What HTH bat-type domain-containing protein asks of a small helical binder

The target is HTH bat-type domain-containing protein, from Halobacteria.
Target sequence: MPHLRLKLDAAAAEDWLATLSTELPDALFKVLTTIPAGEGLLGIVEVQHTGREPLDHHFEDASQVNSYEVIHEDDQIVLLQFTSRMTESYDVLLTSGTVPQYPVILQDGWFSAELLGSQDGLSEYLDELSVVGIPYEIVSVTHTHDPGELLTERQWQVLTEAVERGYYETSRRCTLVELAETFDINKSSMSKLLQRAEMRIVKEFVAEATR
Starting binder: SSSENKKKGFIKLAKIISKLIKKAEKYKDKGDIEYIEYMIQAQGLLDVMIRLAEDDPELYKLLIEFLKQ

Modelled complex:
């Protein structure tokens, strides 16, 4: 599944949270959750800052914010929940069917995000960003595989145990026979299971390396 | 009080996690990407709850009660 890493100049597109972050340029915002709530958005954000500047009046002054609540505050972070009008940046995620890796980082008007989706979904996401006028910079496009999608559940279990027992160390700490006994199968069956799992991983690694 | 506000915030996180899991359940049999999205968010918030409960006996008690559900 392809991964798209990008930066969005959301303050230039008048995203209210991004605009707020420009008022606190040294503060690191971590968006931990975003959920559609009615016609708007519910979010939880963690703000890490130096100087310990109060945040609540900034949220009070934002006209798109319907409500906010400080969940937690100490000398290192503030954790806030808010409800707001829907943002264009989140709406583009919904319409393209792409999934951000949380937390999404925000600093000084720029979101830094890593998105998961199909090649078509990510392409549609970028097209829609251009349509709504959100400037962006692509950082990288990579193809990574979820190990569970690459391997069957059985292959994953066996491979994980083999690694844990030191089967793949240069000074092997576990034999094939010992591994087979753990899973209550014969040596030949264990050998075939491992070979199939290894083949899938090697093929994927070579494919990823030649992109 | 500050202690009471911390408890209210903690309970609110627990309610949001429960809502996320409930939303995710709508999609789990369909294999939809929305299931993964809601579960990632729920796990991230649970990690925050664990961090907040560290060295706070009252929050730790609330965390244990939440996990029993």
Everything said here about structure or binding is the output of a prediction model, not of a laboratory measurement.

Q: The first incumbent, meaning the best design so far, is the starting binder. Step 1 makes two substitutions in its helix 2, E37F/L45E. One acidic residue becomes a large aromatic, and one hydrophobic residue becomes acidic. What happens?

A: E37F/L45E is predicted to be deleterious, so the starting binder remains the incumbent. There, the binder's E37 lies against the target's V99, and its L45 rests on the target's L32 and I44. The model cannot place either new side chain reliably. An acidic group is probably a poor replacement for leucine beside two hydrophobic residues, but the pair was tried together, so neither substitution can be blamed alone.

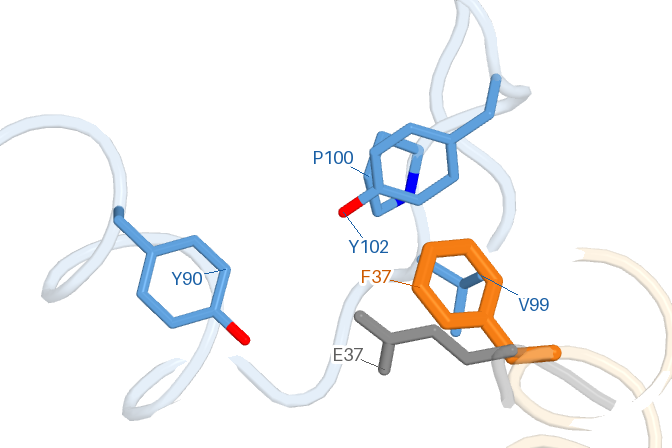
Close-up of E37F, with the old side chain in gray, the new one in orange and the target's Y90, V99, P100 and Y102 in blue. In every panel, a dashed line is a polar contact in that particular model; a bond that most other predictions lack is treated as absent in the text.

Q: Step 2 stays in helix 2 and tries Q41Y, trading an amide side chain for a bulky aromatic one that carries a hydroxyl. Is that a good trade?

A: Q41Y is computed to be unfavorable, and the incumbent is kept. The binder's Q41 hydrogen-bonds to the target's T33 and to the backbone of T34, and it also touches T33 and Y102. Tyrosine can hydrogen-bond too, but its placement here is unreliable. Its larger ring may simply not fit where glutamine does.

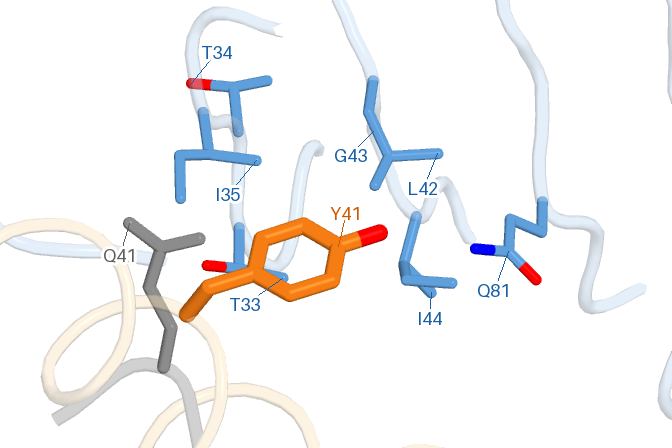
Close-up of Q41Y, with the target's T33, T34, I35, L42, G43, I44 and Q81.

Q: One residue earlier in helix 2, step 3 makes the substitution I40S. A large hydrophobic side chain gives way to a small polar one. Gain or loss?

A: I40S is predicted to be strongly beneficial and becomes the new incumbent. The old I40 made only slight contact with the target's Q101 and Y102. The side chain of S40 hydrogen-bonds to the backbone of Y102 and rests against that residue. The binder also shifts, and its I36 now meets the target's L116. A small hydroxyl probably suits this spot because it can pair with exposed backbone, though the shift may contribute as well.

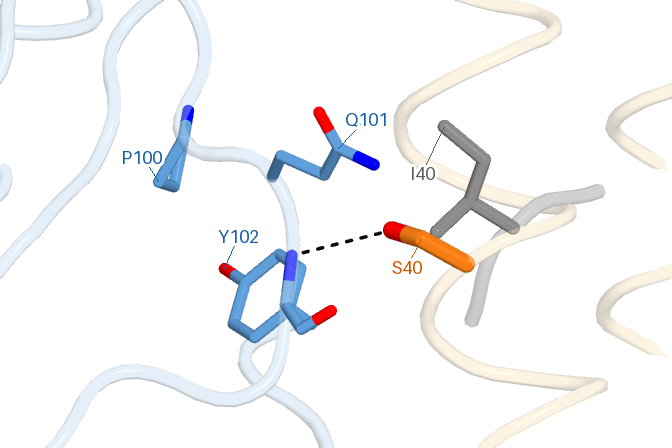
Close-up of I40S, with the target's P100, Q101 and Y102.

Q: Step 4 moves to helix 1 and tests L20N, replacing a hydrophobic side chain with a polar one of similar size. Does the position tolerate it?

A: No: L20N is computed to be strongly unfavorable, and the S40 design stays in place. L20 touches the target's T33 and I35 only lightly, yet N20 has no lasting contact at all. New contacts elsewhere, from the binder's I36 to Q101 and from its V48 to L79, do not make up for it. The likely reason is that a polar amide cannot replace leucine's hydrophobic character.

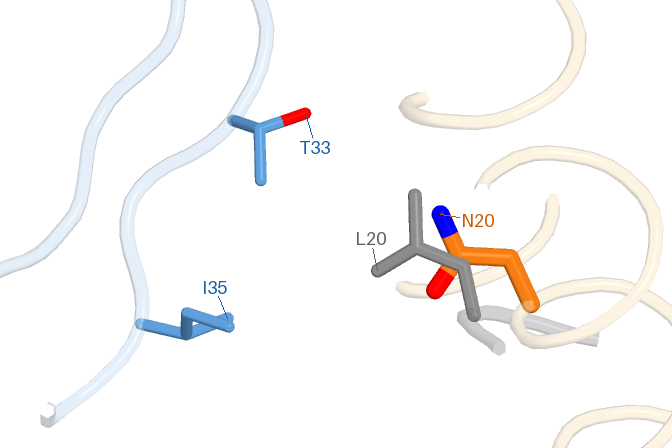
Close-up of L20N, with the target's T33 and I35.

Q: Step 5 returns to position 37 in helix 2 with E37K, which reverses the charge from negative to positive. How does the incumbent compare?

A: The incumbent remains ahead, as E37K is predicted to be deleterious. E37 lies against the target's V99 and Y102, while K37 keeps V99 and loses Y102. That lost contact fits the result, and a positive charge may also be less welcome here, although the contacts show no charged partner on the target.

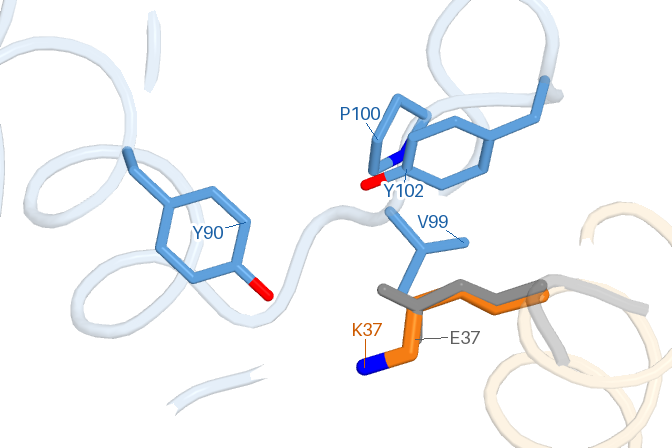
Close-up of E37K, with the target's Y90, V99, P100 and Y102.

Q: In step 6, helix 1 takes the substitution L13Q, another exchange of a hydrophobic side chain for a polar one. What does it do?

A: L13Q is predicted to be strongly deleterious and is not carried forward. L13 sits against the target's I71 and L79, whereas Q13 only grazes I71 and Q81. The binder shifts, and the salt bridge from its K12 to the target's E69 is lost, as are the contacts of I16 with I44 and of E37 with Y102. Q41 and V48 pick up some new contacts. Glutamine is probably too polar to settle against this hydrophobic patch.

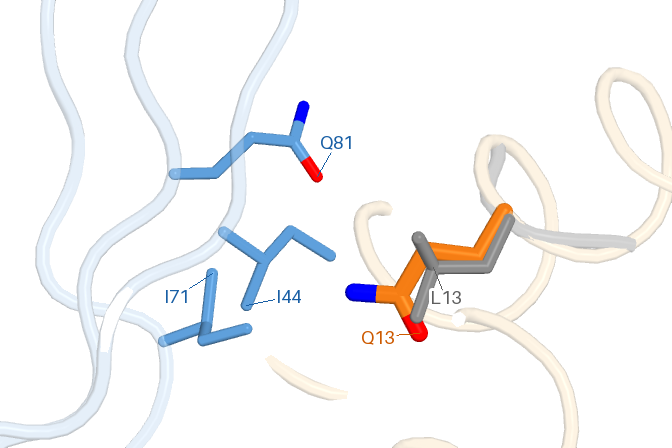
Close-up of L13Q, with the target's I44, I71 and Q81.

Q: Step 7 is a milder change in helix 2, I36M, which swaps a branched hydrophobic side chain for a longer, more flexible one. Does it matter?

A: I36M is computed to be neutral, so the incumbent stays. I36 meets the target's M1 and L116, and M36 keeps only L116. Both side chains are hydrophobic, which may be why the loss of M1 costs so little.

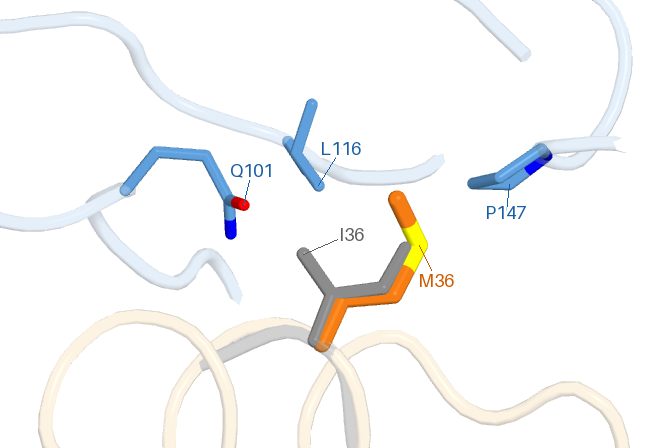
Close-up of I36M, with the target's Q101, L116 and P147.

Q: Step 8 tries position 41 again, this time with Q41L. Leucine is close to glutamine in size but has no polar group. Is size enough?

A: Apparently not, since Q41L is predicted to be strongly deleterious and the incumbent holds. In the incumbent, the side chain of Q41 hydrogen-bonds to the backbone of the target's T34 and lies against T33 and Y102. L41 has no reliable placement. Leucine cannot form a side-chain hydrogen bond, which suggests that glutamine's polar group matters here.

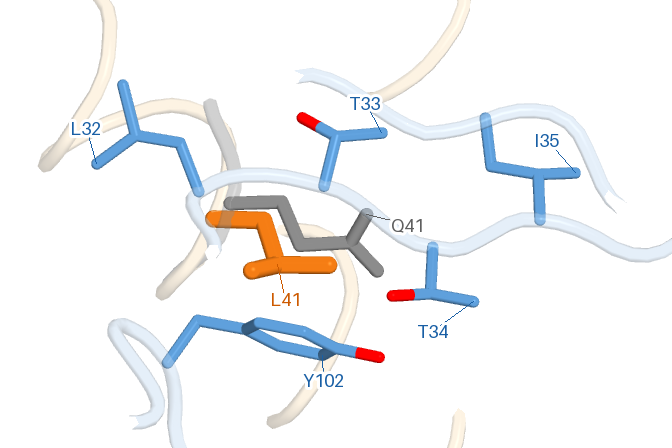
Close-up of Q41L, with the target's L32, T33, T34, I35 and Y102.

Q: Step 9 goes back to position 20 in helix 1 with L20M, which keeps the side chain hydrophobic but makes it longer and unbranched. Is hydrophobic character sufficient?

A: L20M is computed to be unfavorable, though less so than L20N, and it is dropped. M20 makes firmer contact with the target's T33 than L20 does, but its touch on I35 disappears. The contacts do not clearly explain the result. Leucine's particular shape may count for something.

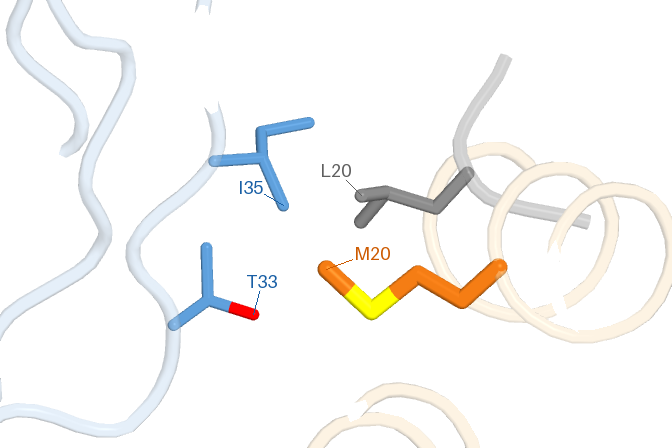
Close-up of L20M, with the target's T33 and I35.

Q: Also in helix 1, step 10 makes the substitution I16F, replacing an aliphatic side chain with a larger aromatic one. Does the extra bulk help?

A: It does: I16F is predicted to be beneficial, and the F16 design becomes the incumbent. I16 rests on the target's I44 alone. F16 keeps that contact and adds T33, I35 and L42. A larger hydrophobic surface that covers more of this strand region is the probable reason.

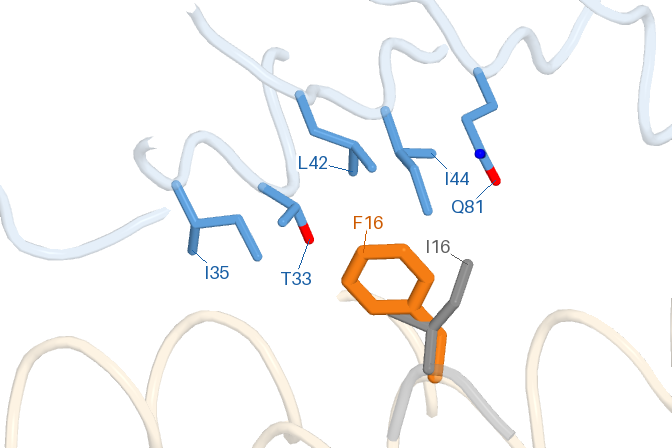
Close-up of I16F, with the target's T33, I35, L42, I44 and Q81.

Q: Step 11 pairs S2E, near the start of helix 1, with R51A in helix 2. One adds a negative charge, and the other removes a positive one. What is the net effect?

A: Together, S2E/R51A is computed to be unfavorable, and the incumbent is unchanged. Position 2 has no steady contact with the target before or after. R51 forms a salt bridge with the target's E46, despite lying close to the like-charged K30, and A51 touches nothing steadily. Losing the salt bridge is the likelier cause, but the two substitutions were not separated.

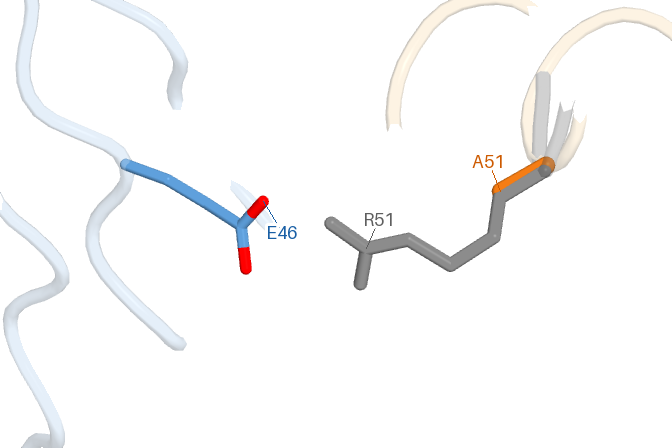
Close-up of R51A, with the target's E46.

Q: Step 12 combines two positions seen before, L20T in helix 1 and Q41D in helix 2. Both new side chains are short, one polar and one acidic. Can they work together?

A: L20T/Q41D is predicted to be strongly deleterious, leaving the F16 design as the incumbent. There, L20 lightly touches the target's T33, and Q41 lies against T33 and Y102. Neither new side chain can be placed with confidence. Shorter, more polar groups probably fill these spots poorly, but the shares of the two cannot be told apart.

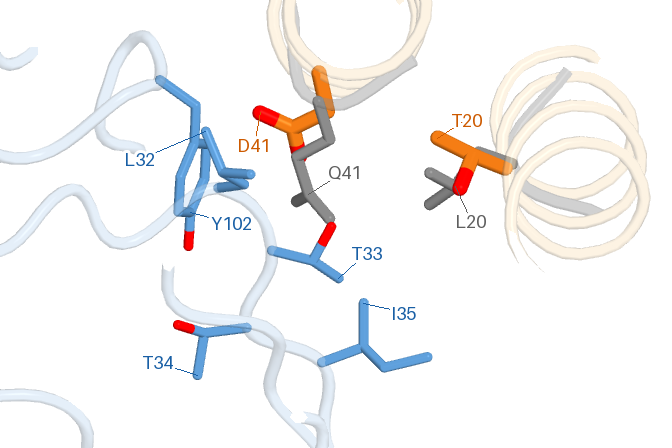
Close-up of Q41D and L20T, with the target's L32, T33, T34, I35 and Y102.

Q: Step 13 tests K12R in helix 1 with G44A in helix 2. The first keeps the positive charge on a different group, and the second adds a single methyl. Do such modest changes register?

A: They do. K12R/G44A is computed to be favorable, and the pair is carried forward as the new incumbent. R12 keeps K12's salt bridge with the target's E69, rests against it and adds a hydrogen bond to Q81. A44 lies against L32 and Y102, where G44 barely met L32. The binder's V48 gains L32 and L79, while L13 gives up L79. Both substitutions add contacts, so either or both may help.

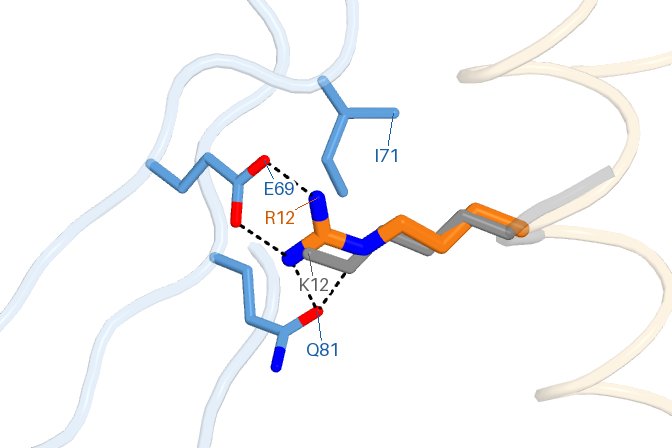
Close-up of K12R, with the target's E69, I71 and Q81.

Q: Step 14 looks at helix 3 with I64V, which trims a hydrophobic side chain slightly. Does anything change?

A: I64V is predicted to be neutral, and the incumbent is retained. I64 has no steady contact with the target, and V64 only brushes E164. A small change in size away from the main contacts would be expected to matter little.

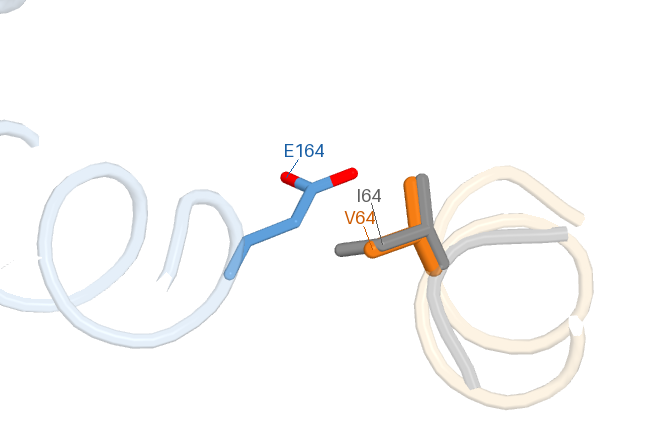
Close-up of I64V, with the target's E164.

Q: In helix 2, step 15 makes the substitution I33Y, giving an aliphatic position a larger aromatic side chain with a hydroxyl. Does it pay off?

A: I33Y is computed to be unfavorable, so I33 stays. Y33 keeps the target's M1 and V99, adds G117, and hydrogen-bonds through its side chain to the backbone of S118. Elsewhere, the binder's L13 gains L79 and V48 loses it. These contacts do not explain the result, and they show that more contacts need not mean better predicted binding.

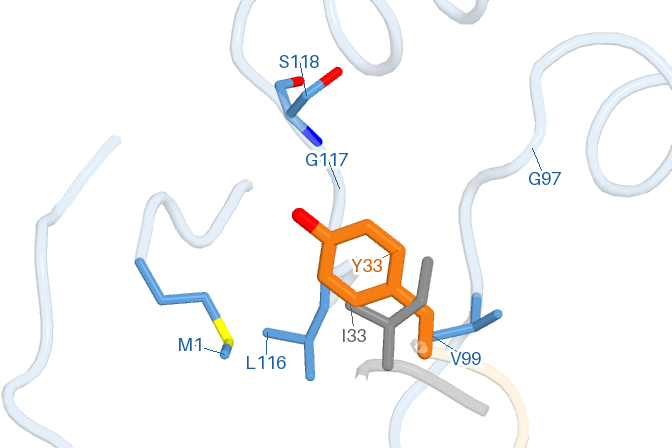
Close-up of I33Y, with the target's M1, G97, V99, L116, G117 and S118.

Q: Step 16 repeats I33Y and adds E37N, also in helix 2, which removes a negative charge. Does the company change the result?

A: I33Y/E37N is predicted to be neutral, and the incumbent is not replaced. Y33 reaches M1, V99, L116 and G117 on the target, with hydrogen bonds to the backbone of G117 and S118. N37 keeps E37's contact with V99. Since I33Y alone fares worse, E37N seems to offset its cost in this setting, but the contacts do not show how, and E37N was not tried alone.

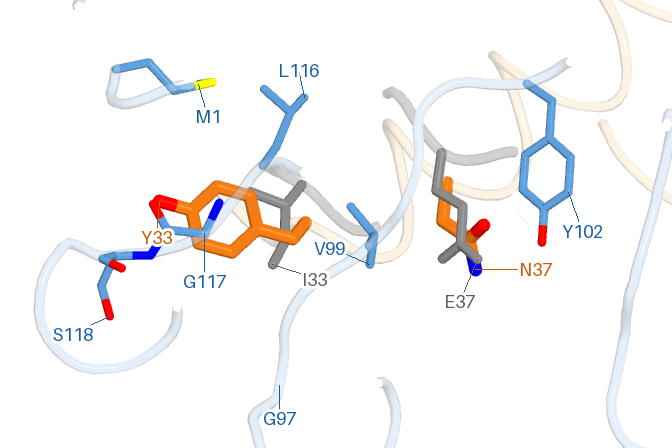
Close-up of I33Y and E37N, with the target's M1, G97, V99, Y102, L116, G117 and S118.

The best design overall is the incumbent from step 13, which carries K12R, I16F, I40S and G44A and is predicted to be strongly improved over the starting binder.
Final binder: SSSENKKKGFIRLAKFISKLIKKAEKYKDKGDIEYIEYMSQAQALLDVMIRLAEDDPELYKLLIEFLKQ

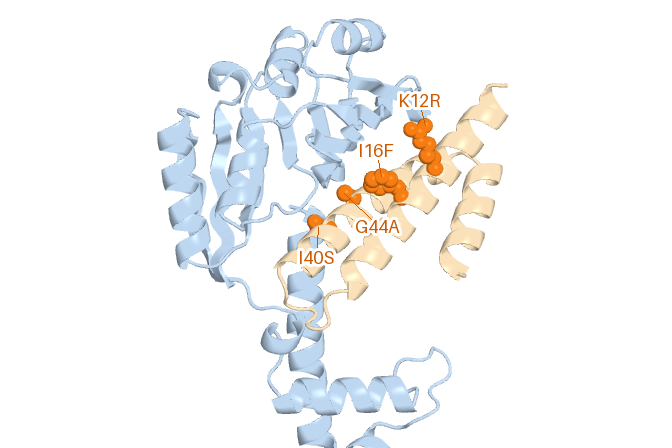
The whole final complex, with the target in pale blue, the binder in pale orange and the side chains that differ from the start as orange spheres.

What does this target want from a binder? The predictions favor two helices that set hydrophobic side chains against its strands, with polar and charged groups at chosen points. In helix 1, position 13 favors leucine over glutamine, against I71. Position 16 favors a large aromatic, against T33, L42 and I44. Position 20 favors leucine, since asparagine and methionine both do worse alone. Position 12 suits a positive charge facing E69, and arginine may improve on lysine.

In helix 2, position 40 favors a small serine that can hydrogen-bond to the backbone of Y102. Position 41 favors glutamine, since tyrosine and leucine each fail to match it. Position 44 may gain from alanine, and position 36 accepts either isoleucine or methionine. Position 33 favors isoleucine over tyrosine, unless position 37 changes too. Position 37 disfavors lysine. Positions 45 and 51 probably want to stay leucine and arginine, near L32 and I44 and opposite E46, but they were tested only alongside other substitutions.

The predictions advise against putting polar groups at the hydrophobic positions 13 and 20, removing the amide at 41, or judging a substitution by its number of contacts alone.